Engineer: The target is a bacterial DUF4268 domain-containing protein: MTKQEKYPVYFQSLIDELREQHNFTNARRPGQGKPYYAFASGTTGIKYVAGFDSKGGQVYTALGIYSKDHEKNKAIFDALEERKSEIEGRFGMQLEWYRRDDIVRSSLGLWREGDIDSDEHALATIKAWHIENLLKFKAVFTSEIQRARETLQSF

The starting nanobody, numbered sequentially, is: EVQLVESGGGLVQAGGSLRLSCAASGFTISGSSMTWYRQAPGKEREWVAAIIGGDFTFYADSVKGRFTISRDNSKNTVYLQMNSLKPEDTAVYYCNVNRQVRPRRFAEYWGQGTQVTVSS

Backbone model:
């Protein structure tokens, strides 16, 4: 199977377990051929993302700040970053924070080694890692996103 | 030198309870994400419960309300309290840690498992 054929199979399995076992999402199907899936967070423009790096060798779980508004995205990012120490303490590890002033989107997340071409055991490990970290992201970031939005509305 | 040793398994009647322990050595559990998995004969290994950082706990839907994960940092041990056990909970239970040892570098460790058998 090609990578583009493997991605839908992987993400279908991930989506099904997150829906059936964790009540994490109402999603039913992945997109075709994409190396990632972006789950709704309940806030427009903000997603919980599970993915494989397009160049290979890395997998990630991230909060994507993906609205079309560059200035709003950076303001949300900055509001979250002001609480970085508390967020990372609750998450239980350091995150990588990418403001990316050079593009519209910002993100923060966790990366590890992995590839869609990995064997069945390694893919099961990656799936478990994606599930664990998506659940953690939702648990930690639901209130943090709401706080950030409320702060920006008062300005 | 990292070791995880599970204990506390056994044979129990449906509706009964067991408490599993996972004793860790070679690292301090307080900064780690600790996870319980289980594997029934002929089935894939299944995620069960996890505990992280500020004691956030997560459970598979199949065990929510019946299982409780906890830890005792002074004993470097993670527990899985299993109540209202059902025959479908029969499996070998494994403790797992996935430690971030550097940015983007994780080391994964498994215990040897403890058998839980729930008779009907």

Analyst: All structures and binding changes here are computed predictions, unconfirmed by measurement.

Engineer: In the binder's CDR1, Ser33 grazes target Glu132 and Lys136, and Thr35 grazes Glu132. CDR3's Glu108 brushes target Thr125, while CDR2's Tyr59 has no stable contact. How does binding shift with Ser33→Tyr/Thr35→Leu/Tyr59→Phe/Glu108→Lys?

Analyst: Predicted binding falls sharply, leaving no reliable pose. Bulkier CDR1 residues may crowd the target, but the edits can't be separated.

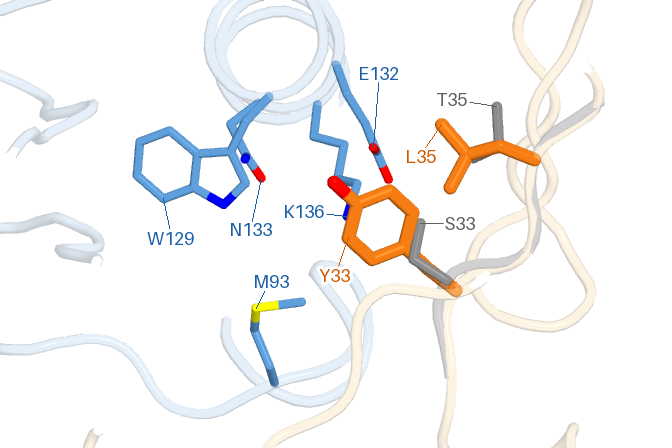
Ser33→Tyr/Thr35→Leu overlaid near target Glu132 and Lys136, with old side chains gray, new ones orange and target residues blue. Dashes in these pictures mark polar contacts in a single prediction; the description keeps to bonds found in a majority of the models.

Engineer: CDR1's Gly31 skims target Gly92. Does Gly31→Ser increase binding, decrease it or leave it unchanged?

Analyst: Predicted binding is essentially unchanged. Serine keeps that faint contact, apparently adding little, so the starting design remains the current lead.

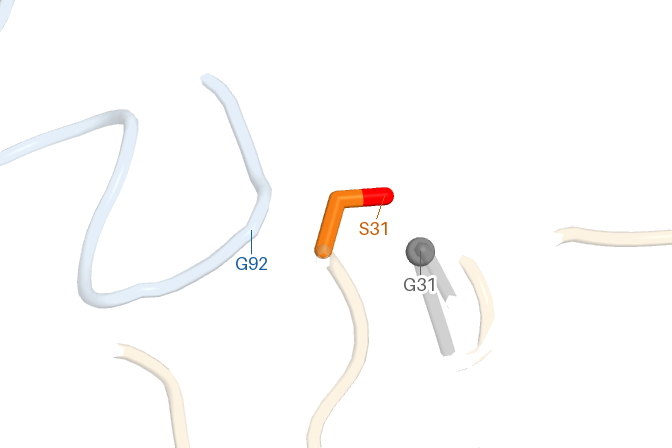
Gly31→Ser beside target Gly92.

Engineer: In CDR2, Ile52 rests against target Lys136, Phe56 against Arg90, and Gly53 has no regular partner. CDR3's Asn98 grazes target Arg112 and Trp129. Would Ile52→Tyr/Gly53→Glu/Phe56→Tyr/Asn98→Lys lose grip?

Analyst: Yes, its predicted grip loosens greatly, and its placement is uncertain. A lysine near target Arg112 could be repelled, among other possible causes.

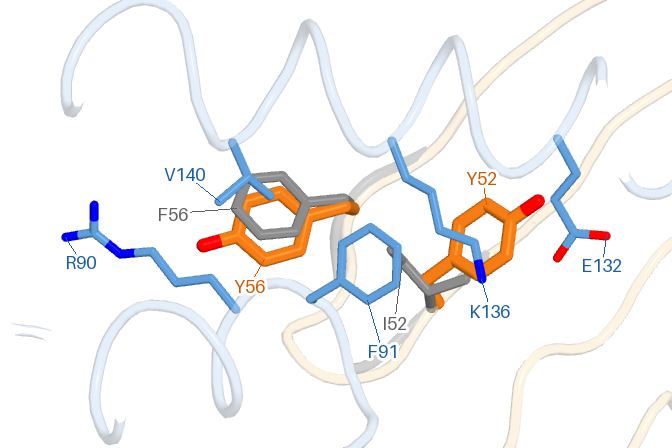
Ile52→Tyr/Phe56→Tyr overlaid near target Arg90 and Lys136.

Engineer: CDR3's Arg104 lies against target Trp111, forms a salt bridge with Glu96 and hydrogen-bonds to Tyr98. How does binding shift with Gly53→Phe/Tyr59→Phe/Asn98→Lys/Arg104→Asn?

Analyst: Steeply downward in the prediction, with no dependable pose. Short, neutral asparagine can't form that salt bridge, though the other edits may contribute.

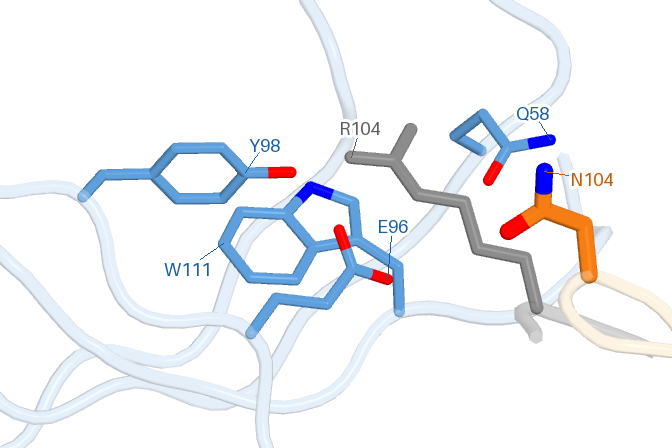
Arg104→Asn overlaid near target Glu96, Tyr98 and Trp111.

Engineer: CDR2's Phe58 sits against target Leu135 and Ala139. How would you classify the effect of Ile52→Val/Gly53→Glu/Phe58→Tyr/Glu108→Leu?

Analyst: A large predicted decrease, without a trustworthy pose. Trimming the isoleucine and adding a hydroxyl to the ring might disturb nonpolar packing, but neither edit is isolated.

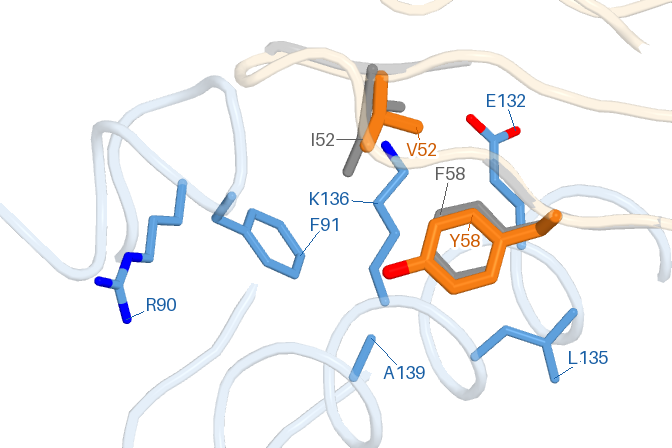
Phe58→Tyr/Ile52→Val overlaid near target Leu135, Lys136 and Ala139.

Engineer: Would Arg104→Asp alone, at the binder's link to target Glu96, Tyr98 and Trp111, loosen the grip?

Analyst: Yes, drastically, according to the prediction, and no clear pose remains. Aspartate would put negative charge near Glu96 and offer little surface to Trp111, which suggests this site needs arginine's charge, its reach or both.

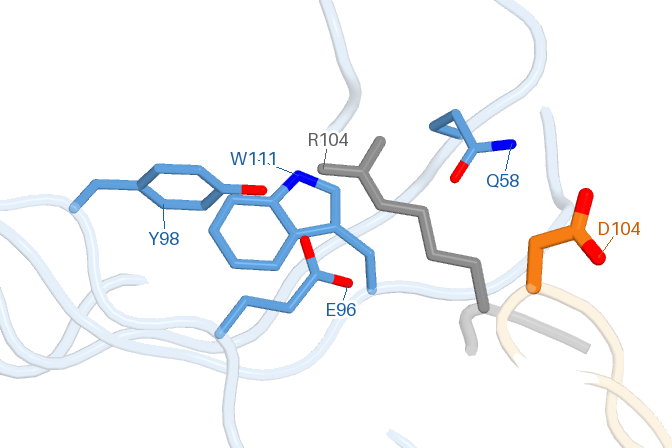
Arg104→Asp overlaid near target Glu96, Tyr98 and Trp111.

Engineer: CDR2's Gly54 brushes target Arg90, and CDR3's Phe106 nestles against target Met93 and Arg112. Which way does Ile52→Phe/Gly54→Phe/Phe106→Gly/Glu108→Arg move binding?

Analyst: Far downward in the prediction, with placement unresolved. Glycine removes the ring's packing surface, while the new CDR2 rings may not fit.

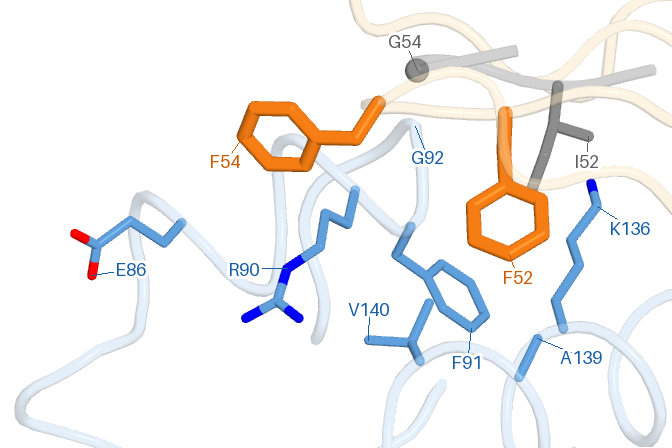
Ile52→Phe/Gly54→Phe near target Arg90, Phe91 and Lys136.

Engineer: Binder Thr35, Ile52 and Phe56 meet target Glu132, Lys136 and Arg90, respectively. Is binding increased, decreased or unchanged by Thr35→Arg/Ile52→Trp/Gly53→Thr/Phe56→Asp?

Analyst: Decreased, in the prediction. The new charges look complementary to Glu132 and Arg90, but no credible pose supports such pairing. The added bulk may interfere.

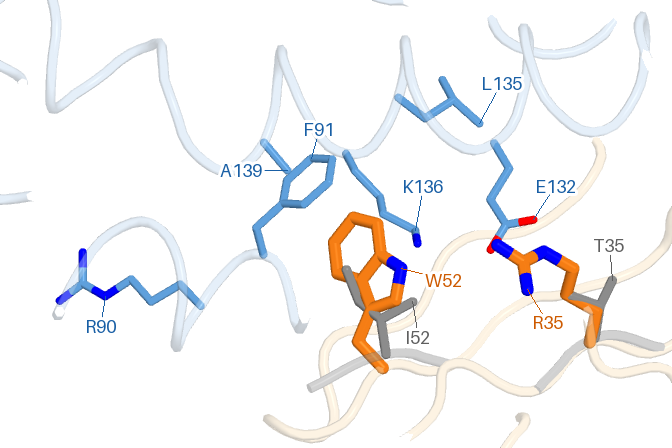
Ile52→Trp/Thr35→Arg overlaid near target Glu132, Leu135 and Lys136.

Engineer: Binder Tyr59 has no lasting target contact. Would Tyr59→Phe by itself lose grip?

Analyst: No, its predicted grip tightens, and this becomes the current lead. Phenylalanine makes no consistent contact either, so the contacts don't explain the gain. Earlier designs carrying it probably suffered from their other edits.

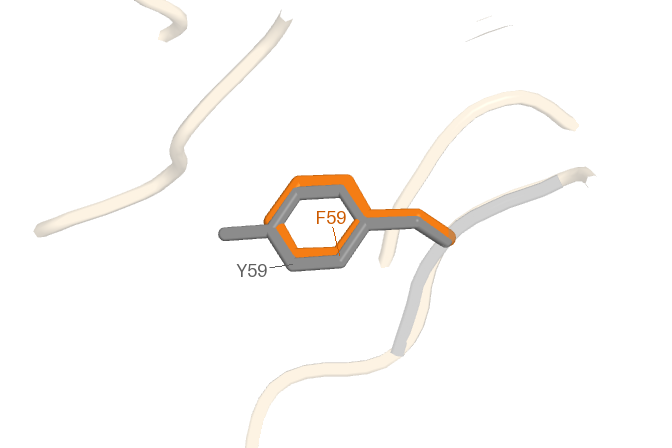
Tyr59→Phe, with the old binder laid onto the new pose and no target residue close enough to draw.

Engineer: CDR3's Arg102 only grazes target Met93 and Gln94. How does binding shift with Arg102→Gly?

Analyst: Upward, in the prediction, so the edit joins Phe59 in the current lead. Glycine keeps both light contacts, and binder Ile52 gains packing against target Thr125. Shedding a long, little-used side chain may let the nanobody settle differently.

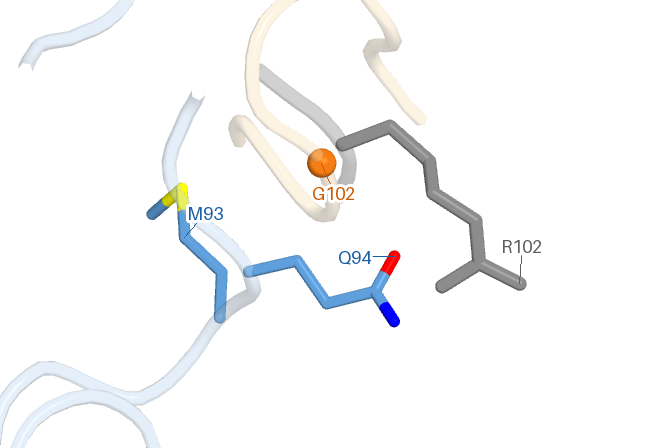
Arg102→Gly beside target Met93 and Gln94.

Engineer: Binder Gly31 and Gly53 now skim target Ala128, Gly102 grazes Met93 and Gln94, and Phe106 lies against Arg112 and Trp129. How would you classify Gly31→Asp/Gly53→Leu/Gly102→Ser/Phe106→Leu?

Analyst: Greatly decreased predicted binding, and the pose moves. Binder Asp31 and Leu53 brush target Glu132, Ser102 grazes only Met93, and Leu106 keeps Arg112 but loses Trp129. Binder Ile52 also leaves target Thr125, and Phe58 leaves His121. Losing the ring or enlarging the glycines could be responsible.

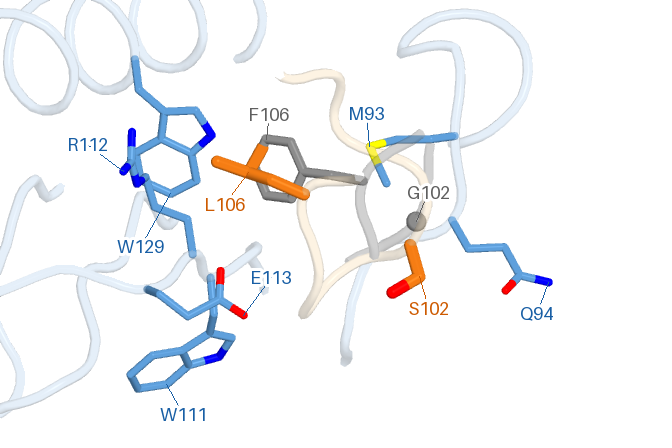
Phe106→Leu/Gly102→Ser near target Met93, Arg112 and Trp129.

Engineer: CDR2's Ala50 brushes target His121, and CDR3's Val101 brushes Met93. Binder Pro103 fits against target Gln94, Leu95 and Glu96, with a backbone-to-backbone hydrogen bond to Trp111. Binder Arg104 now also bonds to target Gln58. Would Ala50→Ser/Val101→Tyr/Pro103→Leu/Arg104→Trp lose grip?

Analyst: Yes, severely, as modelled, with no convincing pose. Tryptophan can't replace the salt bridge, and proline's rigidity may have held the loop in place.

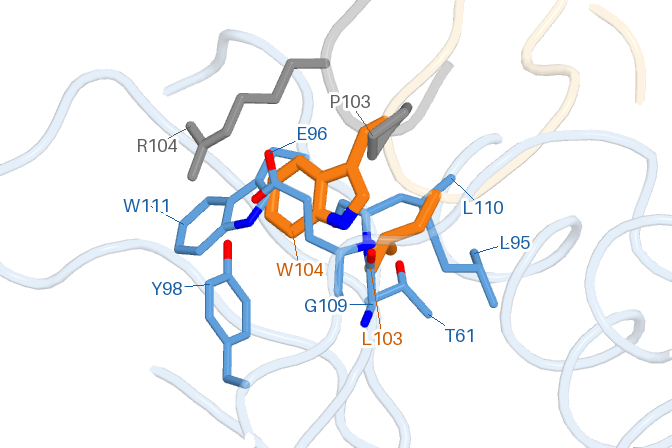
Arg104→Trp/Pro103→Leu overlaid near target Glu96, Tyr98 and Trp111.

Engineer: Binder Phe56 now rests against target Ala124, while Gly54, Arg105 and Glu108 lack stable contacts. How does binding shift with Gly54→Asp/Phe56→Gln/Arg105→Ile/Glu108→Asp?

Analyst: Predicted binding rises, and all four edits enter the current lead. Binder Gln56 only grazes target Ala124, Ile105 and Asp108 find no steady partner, and Asp54 sits near the like-charged target Glu17. Those contacts don't account for the gain, and no single edit can take credit.

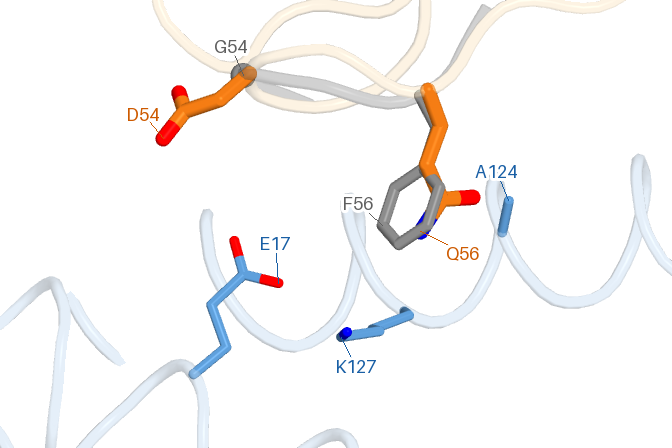
Phe56→Gln/Gly54→Asp near target Glu17, Ala124 and Lys127.

Engineer: Binder Ile52 and Phe58 now press against target His121 and Ala124, with Phe58 also reaching Glu120. Binder Pro103 and Arg104 still hold target Glu96 and Trp111. Is binding increased, decreased or unchanged by Ile52→Gly/Phe58→Leu/Pro103→Val/Arg104→Tyr?

Analyst: Heavily decreased, by prediction, and the binder can't be placed reliably. The edits probably weaken both the CDR2 packing and the CDR3 anchor.

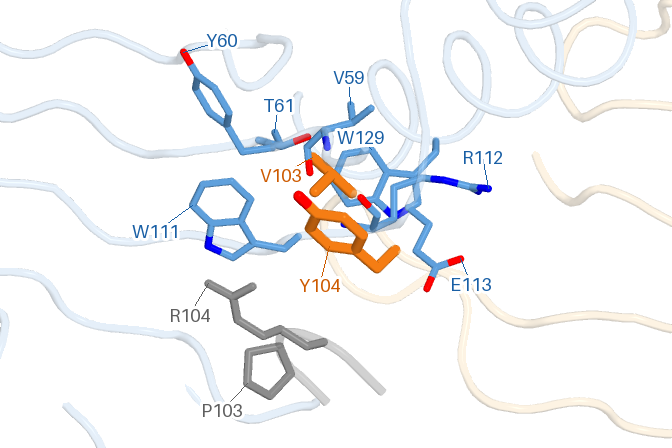
Arg104→Tyr/Pro103→Val overlaid near target Trp111 and Arg112.

Engineer: Binder Gly102 now also brushes target Leu110, and Phe106 still meets Arg112 and Trp129. Would Phe58→His/Gly102→Ser/Arg104→Gly/Phe106→Leu lose grip?

Analyst: Yes, its computed grip is far looser, with no settled pose. Losing the arginine might suffice, but two packing phenylalanines change too.

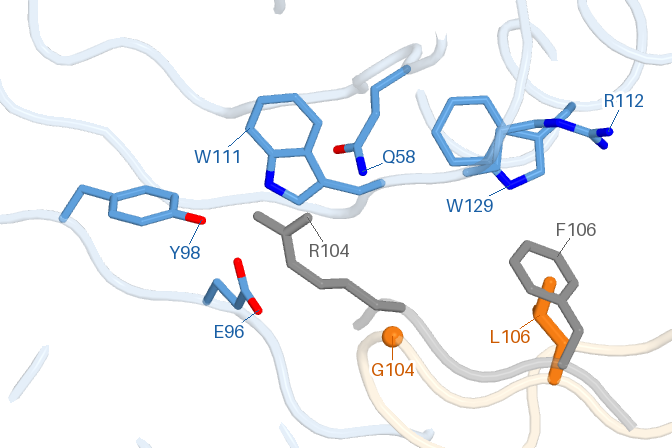
Arg104→Gly/Phe106→Leu overlaid near target Glu96, Trp111 and Trp129.

Engineer: CDR3's Gln100 lies against target Met93 and Leu110, hydrogen-bonding to Trp129 and the Trp111 backbone. How does binding shift with Phe58→Val/Gln100→Leu/Gly102→Pro/Pro103→Ser?

Analyst: Sharply downward in the prediction, with no dependable placement. Leucine's side chain can't make those hydrogen bonds, and moving the proline may reshape the loop.

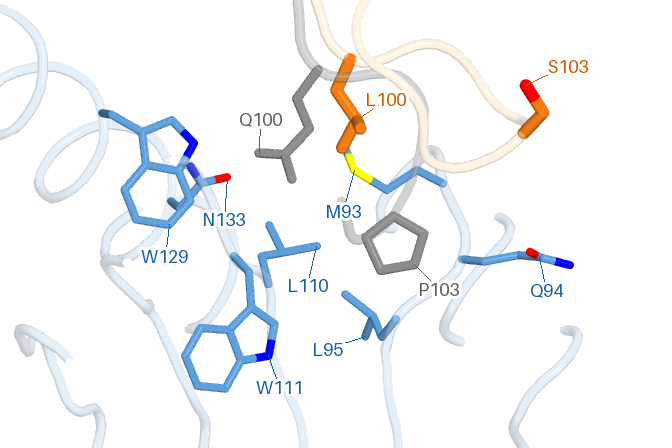
Gln100→Leu/Pro103→Ser overlaid near target Met93, Trp111 and Trp129.

Engineer: Which design is best overall?

Analyst: The one carrying Gly54→Asp/Phe56→Gln/Tyr59→Phe/Arg102→Gly/Arg105→Ile/Glu108→Asp. It is predicted to bind far better than the start, with a confidently modelled interface: EVQLVESGGGLVQAGGSLRLSCAASGFTISGSSMTWYRQAPGKEREWVAAIIGDDQTFFADSVKGRFTISRDNSKNTVYLQMNSLKPEDTAVYYCNVNRQVGPRIFADYWGQGTQVTVSS

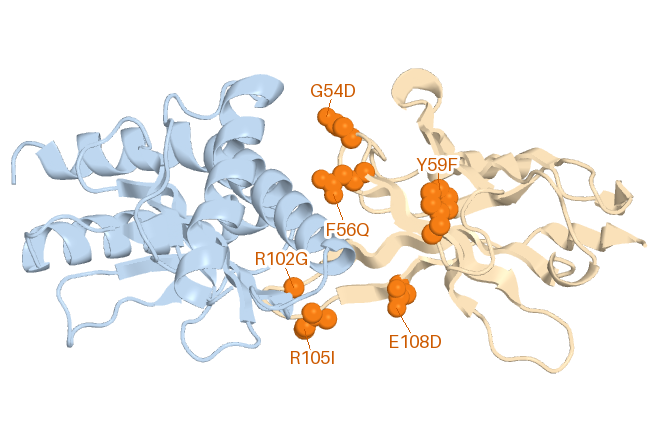
The final complex, target pale blue and binder pale orange, with side chains that differ from the start as orange spheres.

Engineer: What does this target want from a binder?

Analyst: The predictions favor a CDR3 anchored on the strands bearing target Glu96 and Trp111. That means a long, positive Arg104 for the salt bridge, a rigid Pro103 at the backbone hydrogen bond, a hydrogen-bonding Gln100, and an aromatic Phe106 against target Arg112 and Trp129. Binder Ile52, Phe58 and framework Trp47 supply hydrophobic packing on the helix around target His121. Among these, only Arg104 is changed alone, so the evidence for the rest is less direct.

The predicted gains come from positions with light or no contact, such as binder Phe59 and Gly102, or from a group of mostly such edits. The predictions argue against replacing Arg104, especially with an acid, and against combinations that alter Ile52, Phe58, Pro103 or Phe106 or enlarge Gly53.